Engineering an Antibody Fv Against a Flavobacteriales Helix-Turn-Helix Protein

The target was a helix-turn-helix (HTH) domain-containing protein from Flavobacteriales, or possibly one domain of it. The binding site spanned a helical face and the neighboring strands and loops.

Target sequence: MRIRTIQKLIDLITQENTGNAKKISVLLGISERMVYKYLQILKQDFNAPVVFCRKKNSYVYTEKGNLNLYWQKK

Starting Fv: VH: QVQLVESGAEVKKPGSSVKVSCKASGGSINSRAFSWVRQAPGRGLEWMGRFLPSYDDANYAQNFPGRVTITADKSTSTVYMELRSLTSDDTAVYYCARAGGTNSLGVWGQGTMVTVSS VL: AIRMTQSPSTLSASVGDRVTITCRASQTVYDNLAWYQQKPGKAPKLLIYDTDNLQSGVPSRFSGSGSGTEFTLTISSLQPDDFATYYCQQLVSEPVFTFGQGTRLEIK

Folding the sequences together gives this model.
């Protein structure tokens, strides 16, 4: 898994501009298998509410929230 | 935990419609996808459609051409499935189900028996 | 639509047996496959998601394996509570998901 690639996917979902898995595969330069693996990681490991919305032709988040992959100074 | 409670059994005549309700306890329905799945007596599970309340996005199986509508009422946390132009082939138990953190269906209603007879 | 075919349609087995049920997809579903258990008069219950992940509360005697087009559900030592019908479901052709026709596991 590449952190930069999953971050790009997170950003595309936030923008509601992913397309389906085939389009994501082309945009990110990864296999469709890897697209589904990254989506599974977001859903299962990050607990992100990611689903495919046909009206938007995009994966979307269904509630407000942030995925933060960076160290946060307190 | 979230529970899904469906409306009661119905007996319908051919040509009529049925609208089954599915009330989600314990919170908002906006963050989850809901599916309707039916099962004719002695038969397997048949996926009917999926609804995404937060985007008002409904998608249906092709074998229900124009006969199914899935909607929701967010104020009552209730999802509905309406099946029109009923025939005896539509006699089945109708389940609502909710996807958890994956697309798989982790929470199911108890099922609603719909009997279509003359 | 992706066609899901289970085998066998009916399986007779005894308590303590190792049982394997197979699910085949008409095209790759990658790892996007779930297994469900259903007892008569009851709603289905999720057993396994994403091919091999055990749902919380499901006994460890259940396991899943496979990828692509061929998947198996295994019960390592059959218990009386395991006599039920089992369904696979593909979850790759979002938003259209399809079930296998089911496998009925009976007491021998």
């Amino acid at each position: 898994m590449r952190i930069r690639t999953i971050q790009k996917l997170i950003d595309l979902i936030t923008q509601e501009n992913t397309g389906n898995a085939k389009k994501i595969s082309v945009l990110l330069g990864i296999s469709e298998r890897m697209v589904y693996k990254y989506l599974q990681i977001l859903k299962q490991d990050f607990n992100a509410p990611v689903v495919f919305c046909r009206k938007k032709n995009s994966y979307v988040y269904t509630e407000k929230g942030n995925l933060n992959l960076y160290w946060q100074k307190k | 935990q979230v529970q899904l409670v469906e409306s009661g059994a119905e007996v319908k005549k051919p040509g009529s419609s049925v609208k089954v309700s599915c009330k989600a306890s314990g919170g908002s329905i906006n963050s989850r996808a809901f599916s309707w799945v039916r099962q004719a007596p002695g038969r397997g599970l048949e996926w009917m459609g999926r609804f995404l309340p937060s985007y008002d996005d409904a998608n249906y199986a092709q074998n229900f051409p124009g006969r199914v509508t899935i909607t929701a009422d967010k104020s009552t946390s209730t999802v509905y499935m309406e099946l029109r132009s009923l025939t005896s082939d539509d006699t089945a138990v109708y389940y609502c189900a909710r996807a958890g953190g994956t697309n798989s269906l982790g929470v199911w209603g108890q099922g609603t028996m719909v009997t279509v007879s003359s | 639509a992706i066609r899901m075919t289970q085998s066998p349609s009916t399986l007779s087995a005894s308590v303590g047996d190792r049982v394997t049920i197979t699910c085949r997809a008409s095209q790759t579903v990658y790892d996007n496959l779930a297994w469900y258990q259903q007892k008569p008069g009851k709603a289905p219950k999720l057993l396994i998601y994403d091919t091999d992940n055990l749902q919380s509360g499901v006994p460890s005697r259940f396991s899943g394996s496979g990828s692509g087009t061929e998947f198996t559900l295994t019960i390592s030592s059959l218990q009386p509570d395991d006599f039920a019908t089992y369904y696979c479901q593909q979850l790759v052709s979002e938003p259209v998901f399809t079930f296998g026709q089911g496998t009925r596991l009976e007491i021998k």

Binding was never measured, and every structure and outcome described here was computed. Binder residues carry the prefix H: (heavy chain) or L: (light chain), and unprefixed residues belong to the target. Numbering is sequential along each chain, not by an antibody scheme.

In the starting model, CDR-H2 lay against the stretch from Val51 to Thr62, while the light chain covered the helix bearing Arg33, Tyr36 and Gln40. Each mutant was made from, and compared with, the best design so far, called the parent.

The first mutant was H:Ser54→Trp + L:Tyr30→Asp. The serine had rested on Thr62, and the tyrosine on Glu32, Arg33 and Tyr36. Predicted binding strength was far lower than for the parent. No reliable pose emerged, but crowding at Thr62 and loss of aromatic packing were both plausible causes.

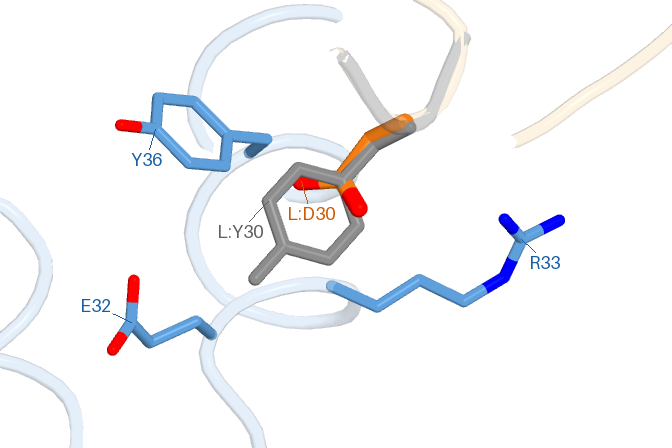
L:Tyr30→Asp laid onto the parent's pose, with the old side chain gray, the new one orange, and target Glu32, Arg33 and Tyr36 blue. Each close-up shows one of several predicted models, with close polar atoms joined by dashes; the text counts only contacts that most of the models share.

In H:Arg50→Pro + L:Asp50→Leu, the arginine had hydrogen-bonded to the Phe52 backbone, while the aspartate had touched Gln40 and bonded to Gln44. Modelled binding got much worse, and the Fv could not be placed with confidence. Neither new side chain could make those bonds, and proline may also have distorted its strand.

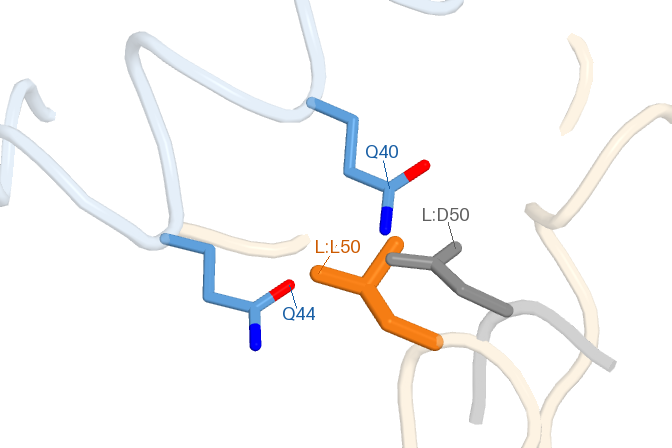
L:Asp50→Leu beside Gln40 and Gln44.

H:Tyr55→Lys + H:Asp57→Tyr + L:Asn32→Met came next. The tyrosine had bonded to Glu16 and the Tyr61 backbone, the aspartate to the Arg54 and Lys55 backbone, and the asparagine to Gln40. Against the parent, this mutant lost heavily on predicted affinity. Its pose was uncertain, perhaps because several hydrogen-bonding groups changed at once.

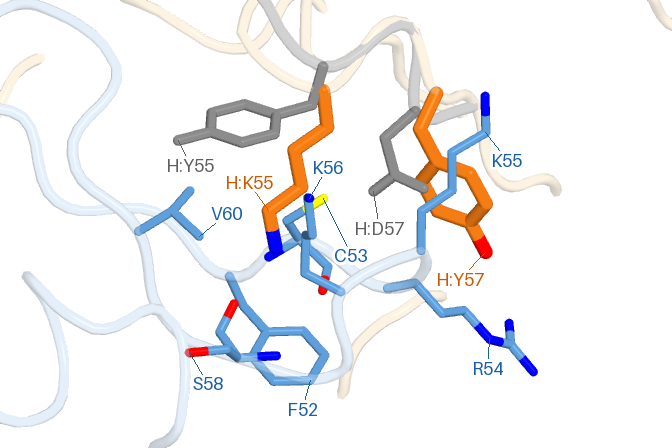
H:Tyr55→Lys + H:Asp57→Tyr laid onto the parent's pose, near Cys53, Arg54, Lys55 and Val60.

H:Asn30→Ser + H:Arg50→Leu replaced an asparagine that grazed Thr62 and the arginine bonded to Phe52. Computed binding was weaker than the parent's. The serine still grazed Thr62, but the leucine made no lasting contact. Although H:Arg32 gained a salt bridge to Glu63, the missing bond to Phe52 probably mattered more.

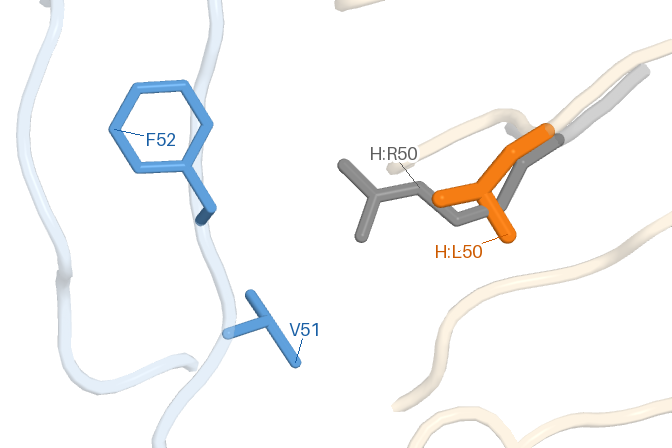
H:Arg50→Leu beside Val51 and Phe52.

In H:Gly101→Pro + L:Ser93→Leu + L:Val96→Pro, the glycine had brushed Lys43 and Gln44, and the other two had lacked stable target contacts. Predicted binding got much better, and this mutant became the parent. L:Leu93 packed against Ala21 and Tyr36, and its backbone bonded to Tyr59. Elsewhere, Arg54 gained a salt bridge with H:Asp57 and a bond to the H:Ala58 backbone. The leucine probably covered unused nonpolar surface, and the prolines may have stiffened their loops, but the contributions could not be separated.

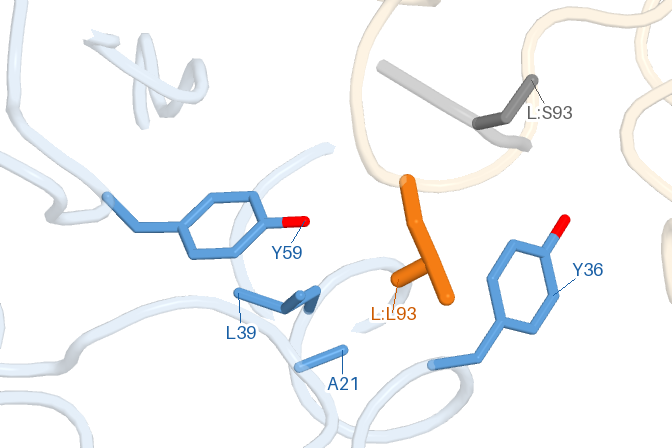
L:Ser93→Leu among Ala21, Tyr36, Leu39 and Tyr59, with the earlier binder laid onto the new pose.

H:Ala33→Glu + L:Asp52→Ser changed two residues with no persistent hold on the target. The mutant won on predicted affinity, and both substitutions were carried forward. The glutamate only skimmed Val51 and the serine found no partner, so the contacts did not explain the gain.

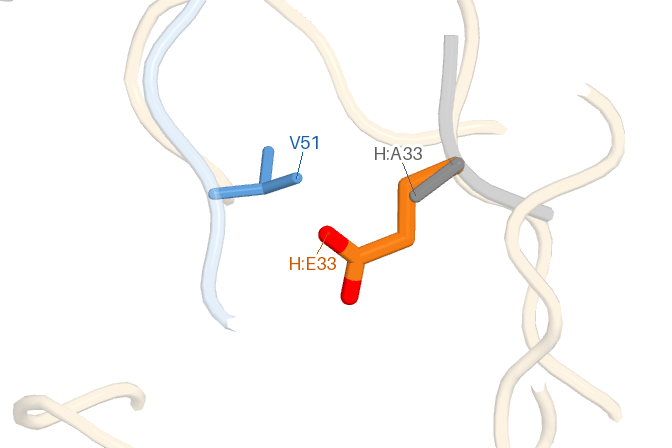
H:Ala33→Glu beside Val51.

In H:Tyr55→Arg + H:Asp56→Asn + L:Tyr30→Leu, the old residues had respectively bonded to Glu16, formed a salt bridge with Lys55, and lain against Arg33 and Tyr36. Binding strength was computed to be far below the parent's. The arginine paired with Glu16 but sat near the positive Lys56, the asparagine lost the salt bridge, and the leucine kept the packing but dropped a bond to the Arg33 backbone. Making CDR-H2 more positive beside two lysines may have compounded the light-chain loss.

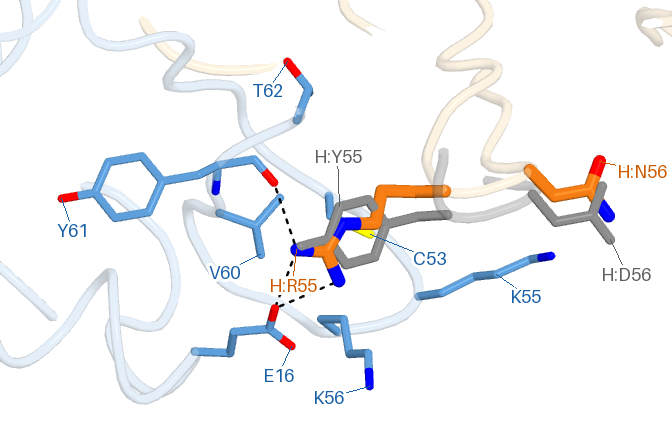
H:Tyr55→Arg + H:Asp56→Asn near Glu16, Lys55 and Lys56.

H:Ala58→Ser + L:Glu94→Tyr replaced an alanine lightly touching Arg54 and a glutamate that lay against Asn20 and Phe52 while bonding to Tyr59 and the Ala21 backbone. Modelled binding got much worse, with no dependable pose. A bulky ring was probably a poor replacement for the hydrogen-bonded carboxylate, though the serine may have contributed.

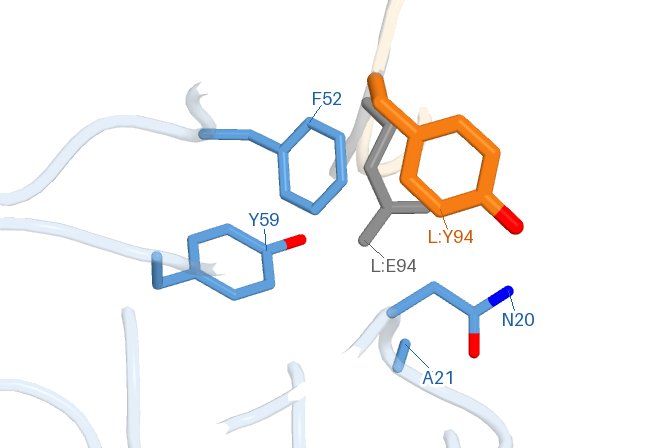
L:Glu94→Tyr among Asn20, Ala21, Phe52 and Tyr59.

In H:Ser31→Asp + H:Asp57→Glu + H:Gly106→Asp, the serine had bonded to Thr62 and Glu63, the aspartate had fitted against Cys53, Arg54 and Lys55, and the glycine had made no regular contact. The mutant lost by a wide margin on predicted affinity. With its placement unresolved, repulsion from Glu63 and a poor fit of the longer H:Glu57 remained conjectures.

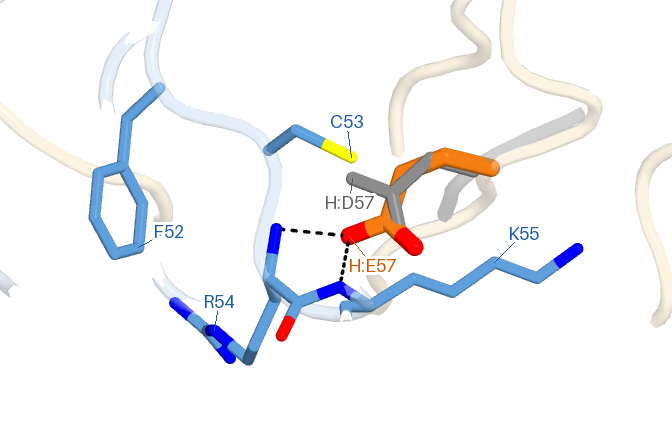
H:Asp57→Glu beside Phe52, Cys53, Arg54 and Lys55.

H:Glu33→Ala + H:Asp57→Glu reverted the residue skimming Val51 and lengthened the one bonded to the Arg54 and Lys55 backbone. Expected binding strength was far lower than for the parent. H:Glu57 kept those bonds, but H:Asn59 left Arg54 and H:Ser31 lost its bond to Glu63. The extra methylene may have displaced the loop, although the reversion could also have been costly.

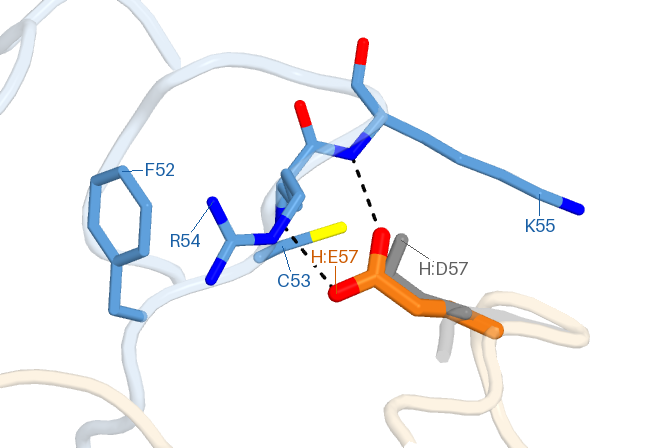
H:Asp57→Glu against the target segment from Phe52 to Lys55.

H:Leu52→Trp + L:Glu94→Met altered the leucine resting on Val51 and Cys53 and the glutamate bonded to Ala21 and Tyr59. Predicted binding got much worse, and no trustworthy complex resulted. Tryptophan may have been too large for the space, and methionine could not reproduce the carboxylate's bonds.

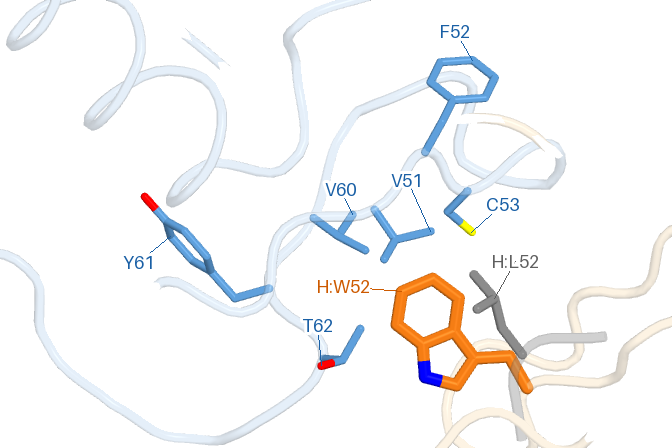
H:Leu52→Trp near Val51, Cys53, Val60 and Thr62.

H:Asp57→Val + L:Tyr30→Ser removed the aspartate holding Arg54 and Lys55 and the ring covering Arg33 and Tyr36. Against the parent, the mutant lost heavily on computed affinity. The pose was again uncertain, possibly because both chains had given up an anchor.

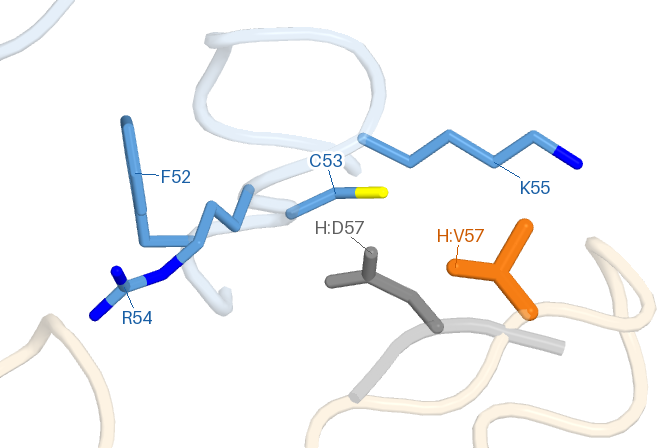
H:Asp57→Val beside Phe52, Cys53, Arg54 and Lys55.

In H:Ser54→Gln + H:Tyr55→Phe + L:Val92→Phe, the serine had touched Thr62, the tyrosine had bonded to Glu16 and Tyr61, and the valine had touched Tyr36. Predicted binding strength fell far below the parent's. All three new residues still packed against the target, but H:Phe55 made neither hydrogen bond, and H:Ser31 lost its bonds to Thr62 and Glu63. This suggested that the tyrosine's hydroxyl mattered, though its removal was not tested alone.

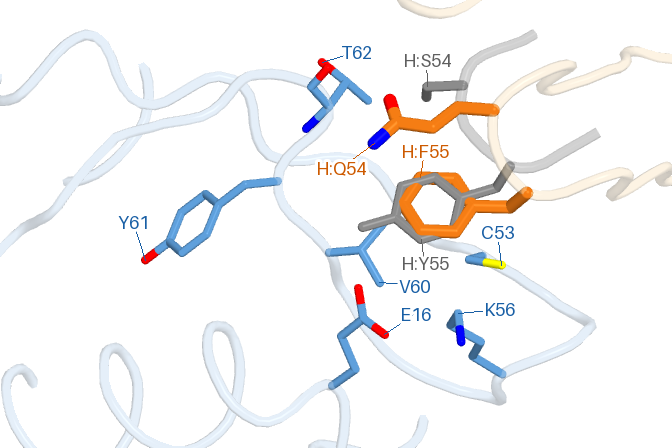
H:Ser54→Gln + H:Tyr55→Phe near Glu16, Val60, Tyr61 and Thr62.

H:Ala99→Gly + L:Asn32→Thr changed an alanine without a stable target contact and an asparagine lying against Tyr36. Modelled binding got better, and the mutant became the parent. The threonine hydrogen-bonded to Tyr36, L:Asp31 now bonded to that residue through its backbone, and H:Asn103 gained bonds to Gln40 and Lys43. The short hydroxyl side chain seemed to suit Tyr36, while glycine may have let CDR-H3 settle against the helix.

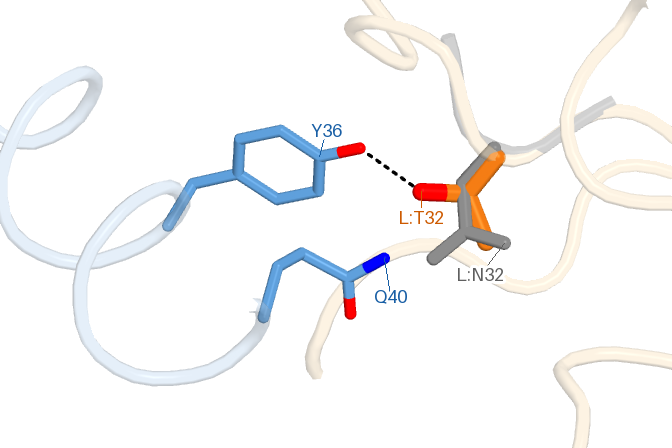
L:Asn32→Thr beside Tyr36 and Gln40.

In H:Asn103→Ile + L:Tyr30→Thr + L:Asp31→Phe, the asparagine had bonded to Gln40 and Lys43, the tyrosine had covered Arg33 and Tyr36, and the aspartate's backbone had bonded to Tyr36. The mutant lost substantially on predicted affinity. Phenylalanine packed against Gln40, but the other two made only glancing contacts, and L:Thr32 lost its bond to Tyr36. Nonpolar contact apparently could not replace the polar network along this helix.

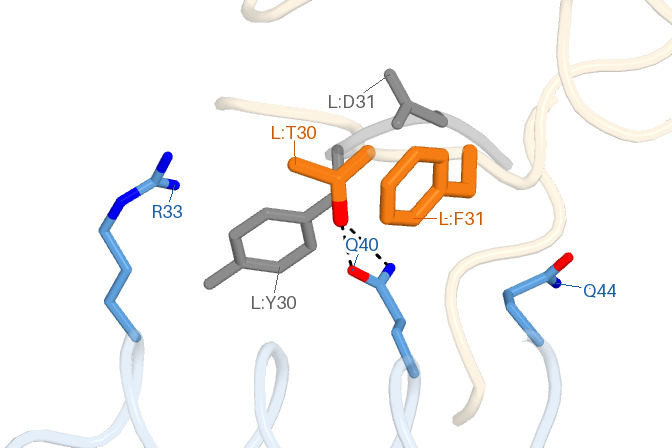
L:Tyr30→Thr + L:Asp31→Phe near Arg33, Gln40 and Gln44, with the earlier binder laid onto the new pose.

H:Tyr55→Arg + H:Ala58→Thr replaced the tyrosine bonded to Glu16 and Tyr61 and an alanine whose backbone bonded to Arg54. Predicted binding strength was about level with the parent, which was retained. The arginine formed a salt bridge with Glu16 and kept the Tyr61 bond, and the threonine added a bond to Arg54. Arginine thus seemed tolerable here. Either threonine offset its cost, or the earlier H:Arg55 mutant had suffered mainly from its accompanying substitutions.

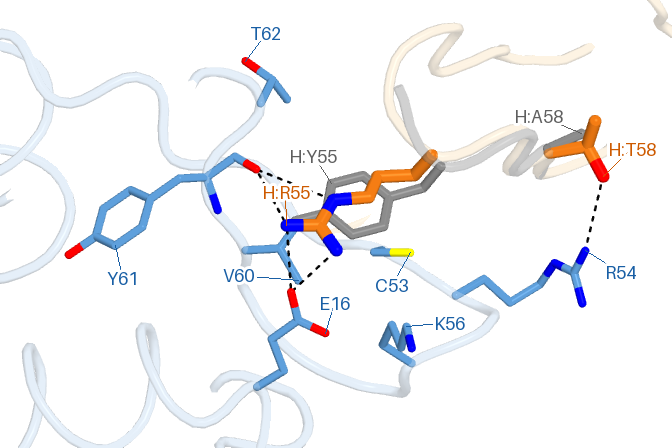
H:Tyr55→Arg + H:Ala58→Thr near Glu16, Arg54 and Tyr61.

In H:Leu52→Thr + H:Asp57→Glu, the leucine had covered Val51 and Cys53, and the aspartate had made backbone contacts and a salt bridge with Arg54. Computed binding got much worse. Threonine scarcely reached Val51, and glutamate kept the bonds to the target backbone but not the salt bridge. H:Asp56, H:Ala58 and H:Asn59 also lost contacts, suggesting that CDR-H2 had shifted.

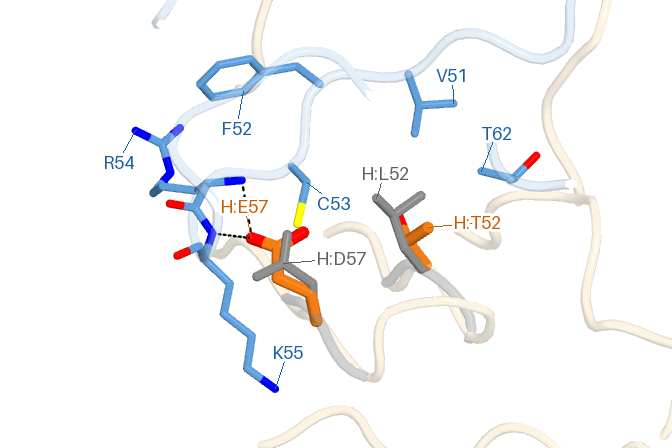
H:Leu52→Thr + H:Asp57→Glu near Val51, Cys53, Arg54 and Lys55.

The best design overall carried H:Ala33→Glu + H:Ala99→Gly + H:Gly101→Pro + L:Asn32→Thr + L:Asp52→Ser + L:Ser93→Leu + L:Val96→Pro. It was predicted to bind far better than the starting Fv, through a confidently modelled interface.

Final Fv: VH: QVQLVESGAEVKKPGSSVKVSCKASGGSINSREFSWVRQAPGRGLEWMGRFLPSYDDANYAQNFPGRVTITADKSTSTVYMELRSLTSDDTAVYYCARGGPTNSLGVWGQGTMVTVSS VL: AIRMTQSPSTLSASVGDRVTITCRASQTVYDTLAWYQQKPGKAPKLLIYDTSNLQSGVPSRFSGSGSGTEFTLTISSLQPDDFATYYCQQLVLEPPFTFGQGTRLEIK

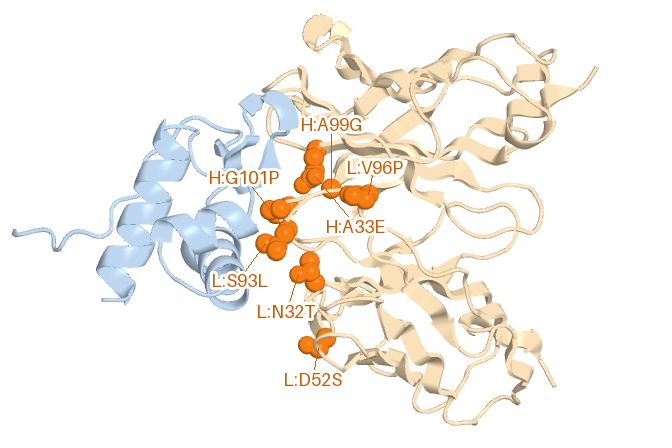
The final complex, with the target pale blue, the binder pale orange, and side chains that differ from the start as orange spheres.

On the heavy-chain side, the predictions favored a closely fitted CDR-H2. H:Arg50 reached the Phe52 backbone, the medium-sized nonpolar H:Leu52 covered Val51 and Cys53, and H:Asp56 and H:Asp57 paired with Lys55 and Arg54. Position H:55 appeared to need a side chain able to bond to both Glu16 and Tyr61, as tyrosine and arginine did. Nearby, the small polar H:Ser31 held Thr62 and Glu63.

On the helical side, they favored surrounding Tyr36 with an aromatic ring at L:30, threonine at L:32 and leucine at L:93. Hydrogen bonds from L:Glu94 to Ala21 and Tyr59, from H:Asn103 to Gln40 and Lys43, and from L:Asp50 to Gln44 completed the interface.

Because substitutions always came in groups, these preferences remained inferences. Still, every mutant that replaced H:Arg50, H:Leu52, H:Asp57, L:Tyr30 or L:Glu94 was predicted to bind worse, even when aspartate merely became glutamate. The predictions argued against resizing well-fitted residues or trading hydrogen bonds for nonpolar bulk, and favored seeking gains at positions that had made little contact.